The target is an HNH endonuclease domain-containing protein from Yersinia.

Target sequence: MAGTKGLGTVEKVGKLGDVAKLGKAVELEKLDSYLGTYKGKNVLLQNVDVVKMNYIKRSNEDLLALRRTFNNSVRRDFAKSIANHPDVVARLDTSQREMLSIGRIPKDYQAHHKLPLEDSGTNDFSNLVLIKSAPEHPVFTTTQRRISNNLSPKGENTVLWPVPKGVIYP

Starting minibinder: MKRTFVFALSLSSERSGWSVRLTQYEERLPDGRKRARFEIRRRDPRGREARPIIIEAPEAEANAMPVAIFDAIREFLARR

All structures and binding changes here are computed predictions, not experimental observations.

Q: Predict the consequence of F7H with L77V for target engagement.

A: Probably no change, so the starting design remains the running best. His7, on the binder's first strand, lies against target Tyr34 as Phe7 does and adds a hydrogen bond, suggesting that either ring suits this site. In the binder's helix, position 77 trades target Glu29 for Gly23.

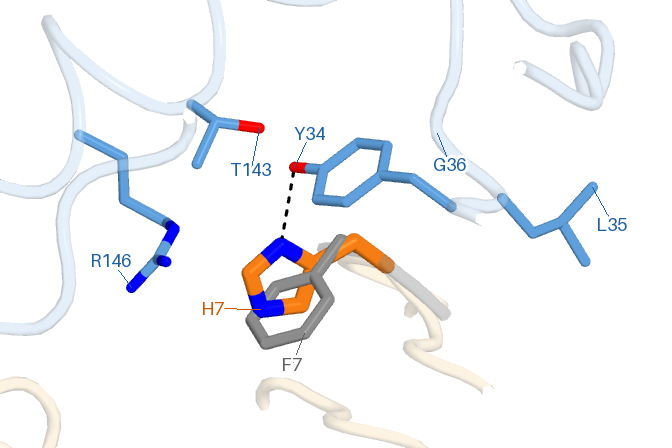
F7H near target Tyr34, Leu35 and Arg146, with the old side chain gray, the new one orange and target residues blue. Each close-up shows one of several predicted models, with close polar atoms joined by dashes; the text follows the consensus of the predictions, so the two can differ.

Q: Is the A8P candidate expected to keep, gain or lose binding?

A: It is expected to lose a great deal, and is dropped. Binder Ala8 pairs its backbone with that of target Leu35. The candidate cannot be placed reliably on the target, plausibly because proline lacks an amide hydrogen and distorts strands.

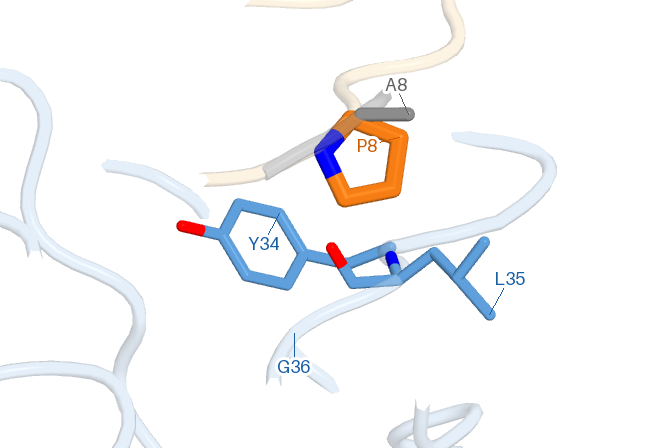
A8P overlaid on the earlier complex, beside target Tyr34, Leu35 and Gly36.

Q: If the binder carried F5Y and F70K, would binding get stronger?

A: No, it is predicted to weaken sharply, and neither is kept. Binder Phe5 rests on target Leu35, Gly36 and Asn42, while Phe70 covers target Val50 and Leu160. No dependable complex emerges for the candidate. A lysine charge on that hydrophobic patch could be costly, but the tyrosine may also contribute.

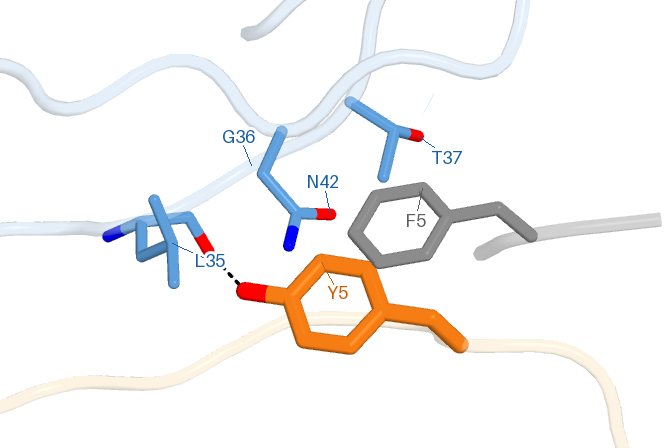
F5Y beside target Leu35, Gly36, Thr37 and Asn42.

Q: Could P66L weaken the interaction?

A: Unlikely; it is predicted to strengthen it, and joins the running best. Both proline and leucine touch target Leu160, but leucine probably suits the binder's helix better and offers more hydrophobic surface. As the binder shifts, its Glu26 forms a salt bridge with target Arg146, and its Glu59 and Asn63 hydrogen-bond to target Asn150 and the Ile147 backbone, respectively. Binder Leu9 meanwhile loses contact with target Tyr34 and Val50.

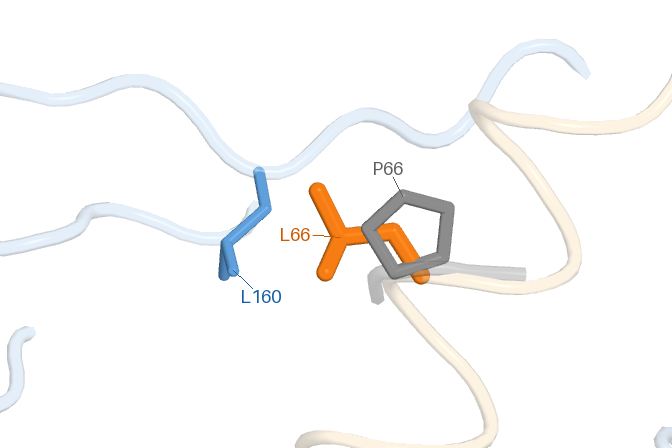
P66L next to target Leu160.

Q: Is binding impaired by V6I with D71A?

A: No, predicted binding is preserved, and the running best stands. Binder Ile6 leans on target Arg146 just as the similar valine does. Ala71 gives up the salt bridge from binder Asp71 to target Lys52, which suggests that this charge pair is dispensable.

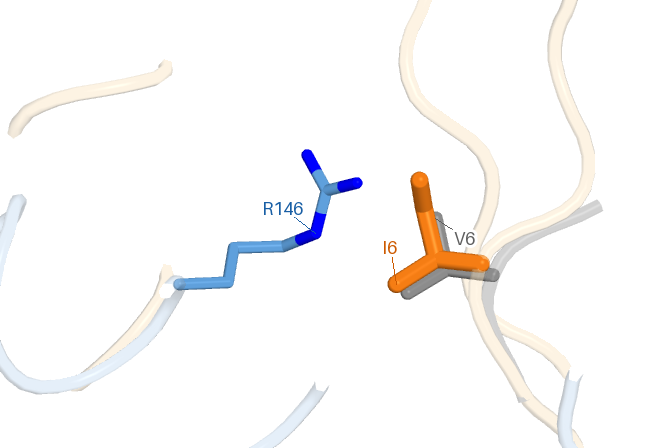
V6I beside target Arg146.

Q: Is it true that A57V with D71A would leave binding unaffected?

A: Yes, essentially unaffected in the prediction, so neither is adopted. Binder position 57 makes no lasting target contact as alanine or valine. The bridge to target Lys52 again disappears without evident cost.

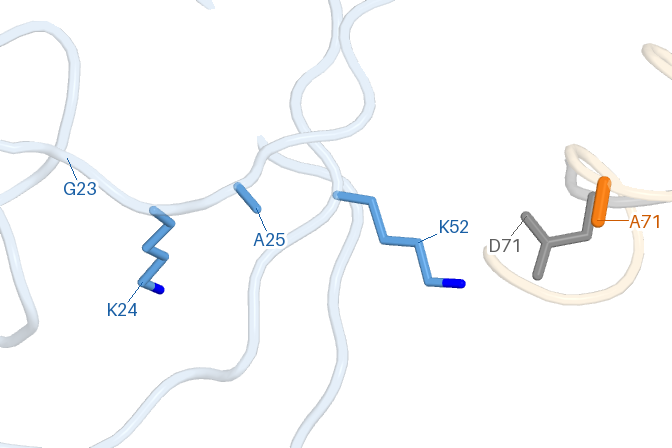
D71A with target Gly23, Lys24, Ala25 and Lys52.

Q: What do S12H and F76L together mean for target engagement?

A: Much weaker engagement is predicted, and both are discarded. Binder Ser12 hydrogen-bonds to target Asp32, whereas His12 merely rests against it and pairs with the backbone of target Glu29 and Lys30. Binder Leu76 reaches target Lys24 and Glu27, where Phe76 has no stable contact, while binder Phe70 loses target Glu29 and Leu31. The losses may outweigh the new contacts, though neither substitution can be blamed alone.

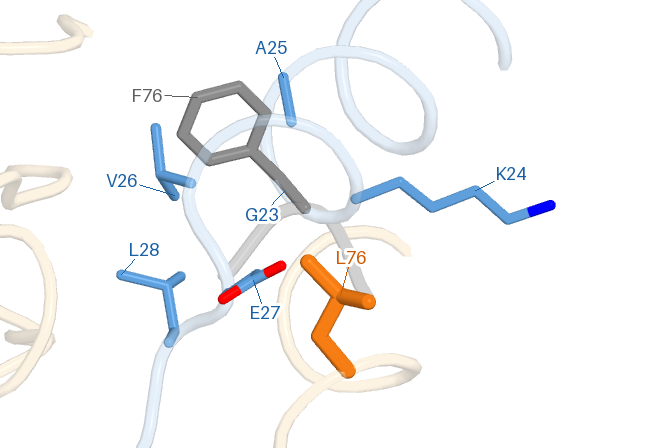
F76L beside the target stretch from Gly23 to Leu28.

Q: Should we expect V6Y to keep, gain or lose binding?

A: It is expected to lose binding, so Val6 stays. Tyrosine still contacts target Arg146, and the contacts alone do not explain the loss. Since isoleucine appears tolerated, this strand position may prefer a compact, beta-branched side chain.

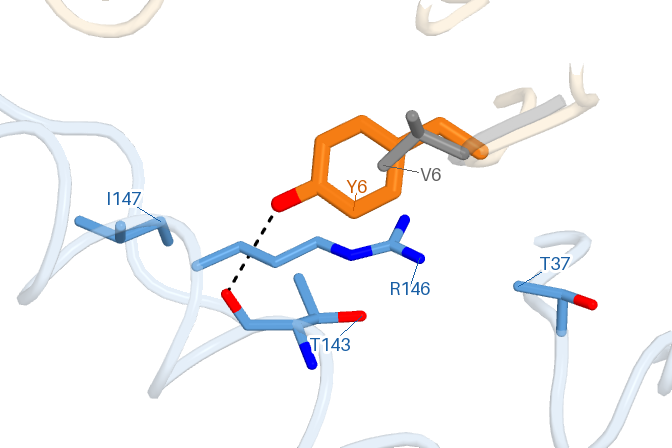
V6Y among target Thr37, Thr143, Arg146 and Ile147.

Q: Would a binder carrying L9M hold the target more strongly?

A: No, modelled binding stays about the same, and Leu9 remains. The flexible methionine keeps leucine's contact with target Leu31 and adds Tyr34. Binder Phe70 loses its own contact with Leu31, however, perhaps offsetting that gain.

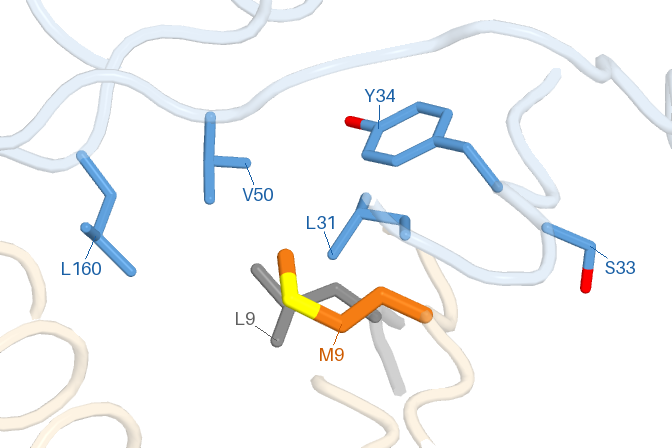
L9M among target Leu31, Tyr34, Val50 and Leu160.

Q: Could R42Y with F70M weaken the interaction?

A: Unlikely; it is computed to stay similar, leaving the running best unchanged. Neither residue at binder position 42 engages the target consistently. Binder Phe70 touches target Glu29, Leu31, Val50 and Leu160, while Met70 retains only Leu160. Set beside the lysine candidate, this hints that hydrophobic character matters more here than the ring.

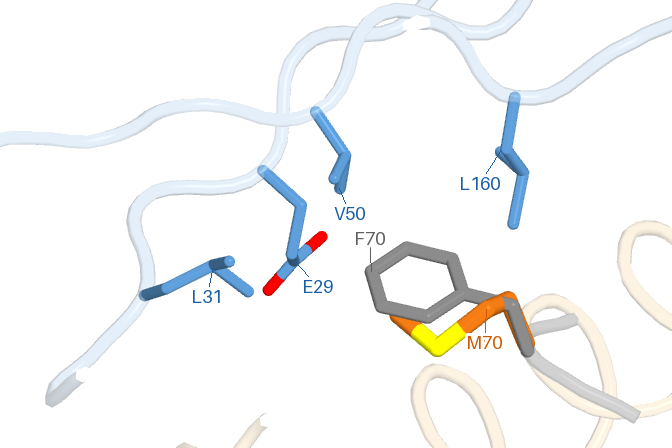
F70M with target Glu29, Leu31, Val50 and Leu160.

Q: Do A8S and R80Q impair binding?

A: No, it is predicted to be preserved, though neither is carried forward. Binder Ser8 keeps alanine's backbone hydrogen bond and packing with target Leu35, as befits a small residue with a free amide hydrogen. Binder position 80 stays off the interface.

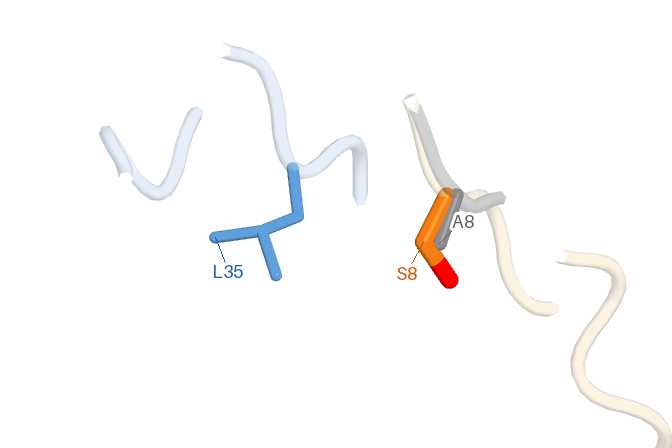
A8S against target Leu35.

Q: Would A72S with R74A leave binding unaffected?

A: Yes, expected binding hardly moves, and the running best stands. Ser72 loses binder Ala72's faint contact with target Val10, and Ala74 removes binder Arg74's salt bridges to target Glu27 and Glu29. These bridges seem to add little, perhaps because water competes for the charges.

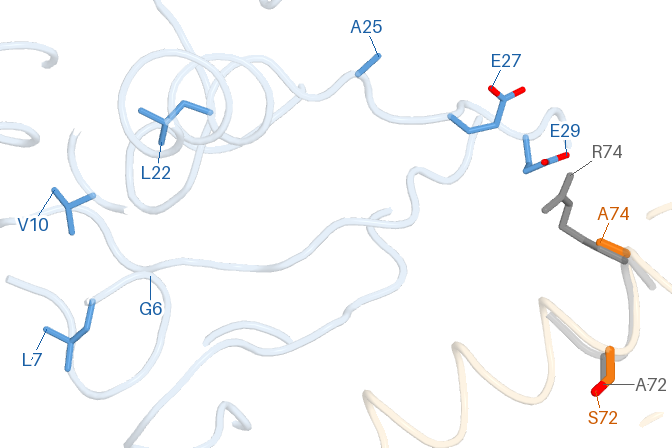
R74A and A72S with target Val10, Glu27 and Glu29.

Q: Predict how A8L with L9A affects target engagement.

A: Engagement is predicted to weaken, so the pair is rejected. Binder Leu8 preserves the contacts with target Leu35, and Ala9 still touches target Leu31, while binder Asp71 comes near the like-charged target Glu27. Alanine may underfill the hydrophobic site at position 9, but the added bulk at position 8 is another possible cause.

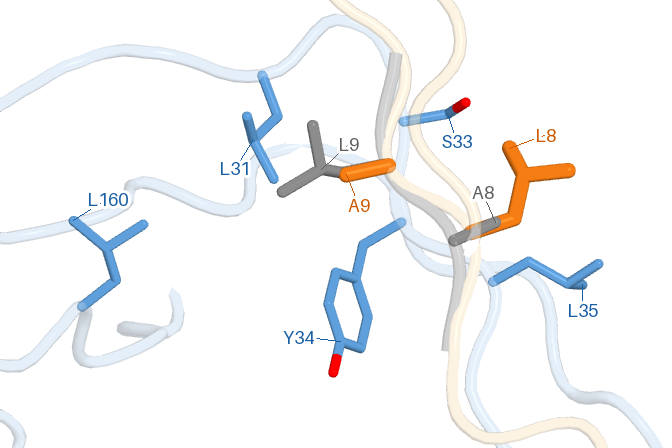
A8L and L9A near target Leu31, Tyr34, Leu35 and Leu160.

Q: Is R80F expected to keep, gain or lose binding?

A: It is expected to keep it, and is not adopted. The binder's last residue has no persistent target partner as arginine or phenylalanine, so its chemistry probably matters little.

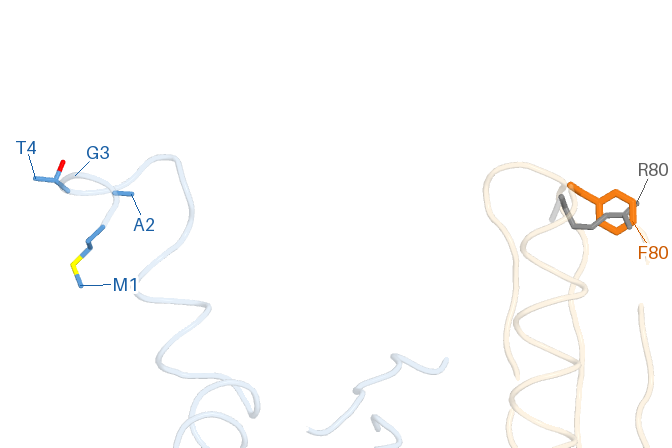
R80F with target Met1 through Thr4.

Q: If the binder carried Q24R and M65R, would binding get stronger?

A: Yes, it is predicted to, and both enter the running best. The contacts offer no clear reason. Binder Gln24 has no regular partner, and Arg24 sits near target Arg146, normally a repulsive arrangement. Arg65 loses binder Met65's glancing contact with target Val13. The benefit may be indirect: the binder shifts, its Phe5 gains target Thr37, and the hydrogen bond from its Glu59 to target Asn150 now involves backbone.

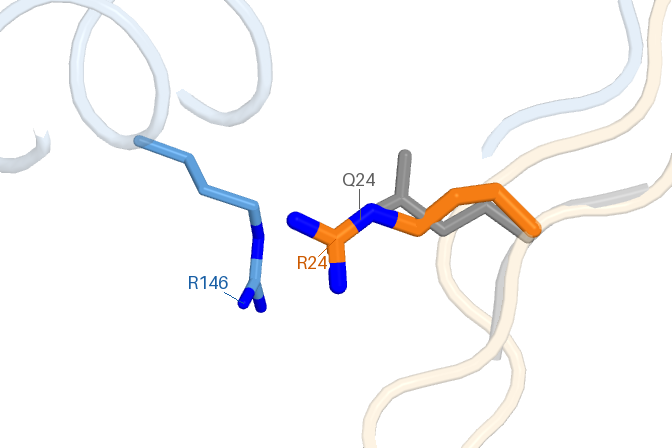
Q24R near target Arg146.

Q: Could L9M with D71Y weaken the interaction?

A: Unlikely; the computed interaction strengthens, and both are kept. Where binder Leu9 touches only target Leu31, Met9 also reaches Tyr34, Val50 and Leu160. Binder Tyr71 replaces the salt bridge to target Lys52 with packing against Lys52 and Glu29, whose aliphatic segments can support a ring. L9M alone makes little difference in an earlier background, so the gain could come from the tyrosine or from the combination.

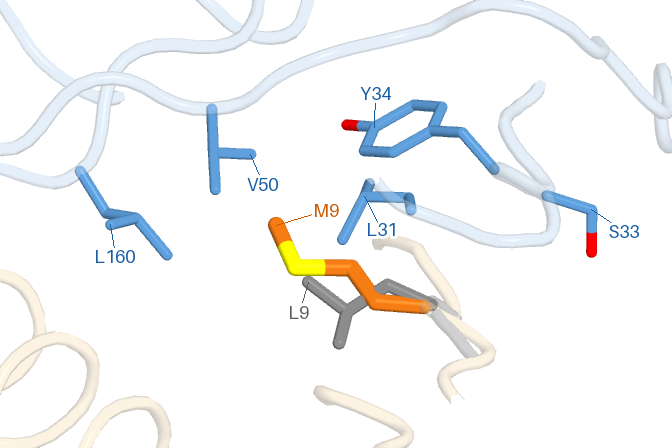
L9M surrounded by target Leu31, Ser33, Tyr34, Val50 and Leu160.

The best design overall carries L9M, Q24R, M65R, P66L and D71Y. It is predicted to bind far better than the starting design, with a confidently modelled interface.

Final sequence: MKRTFVFAMSLSSERSGWSVRLTRYEERLPDGRKRARFEIRRRDPRGREARPIIIEAPEAEANARLVAIFYAIREFLARR

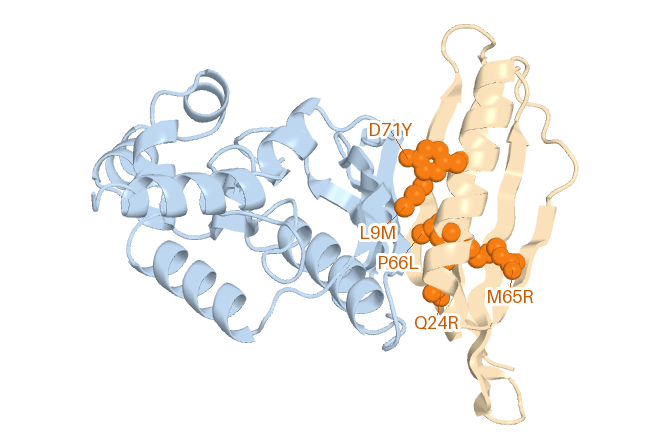
The final complex, with the target pale blue, the binder pale orange and the substituted side chains as orange spheres.

The predictions favor a binder whose first strand pairs with target Asp32 to Leu35 through the backbones of positions 8 and 10. Along that strand, they favor retaining Phe5, a compact branched residue at 6, a ring at 7 against target Tyr34, a small residue at 8, leucine or methionine at 9, and Ser12 for hydrogen bonding to target Asp32.

On the binder's helix, they favor hydrophobic residues at 66, 67 and 70 around target Leu160, with Tyr71, in the company of Met9, lying against target Glu29 and Lys52. The salt bridges from binder positions 71 and 74 appear optional, and arginines at 24 and 65 are favored as a pair for unclear reasons.

The predictions argue against proline at binder position 8 and tyrosine at 6. Less certainly, since each comes paired with another substitution, they also discourage lysine at 70, histidine at 12 and alanine at 9.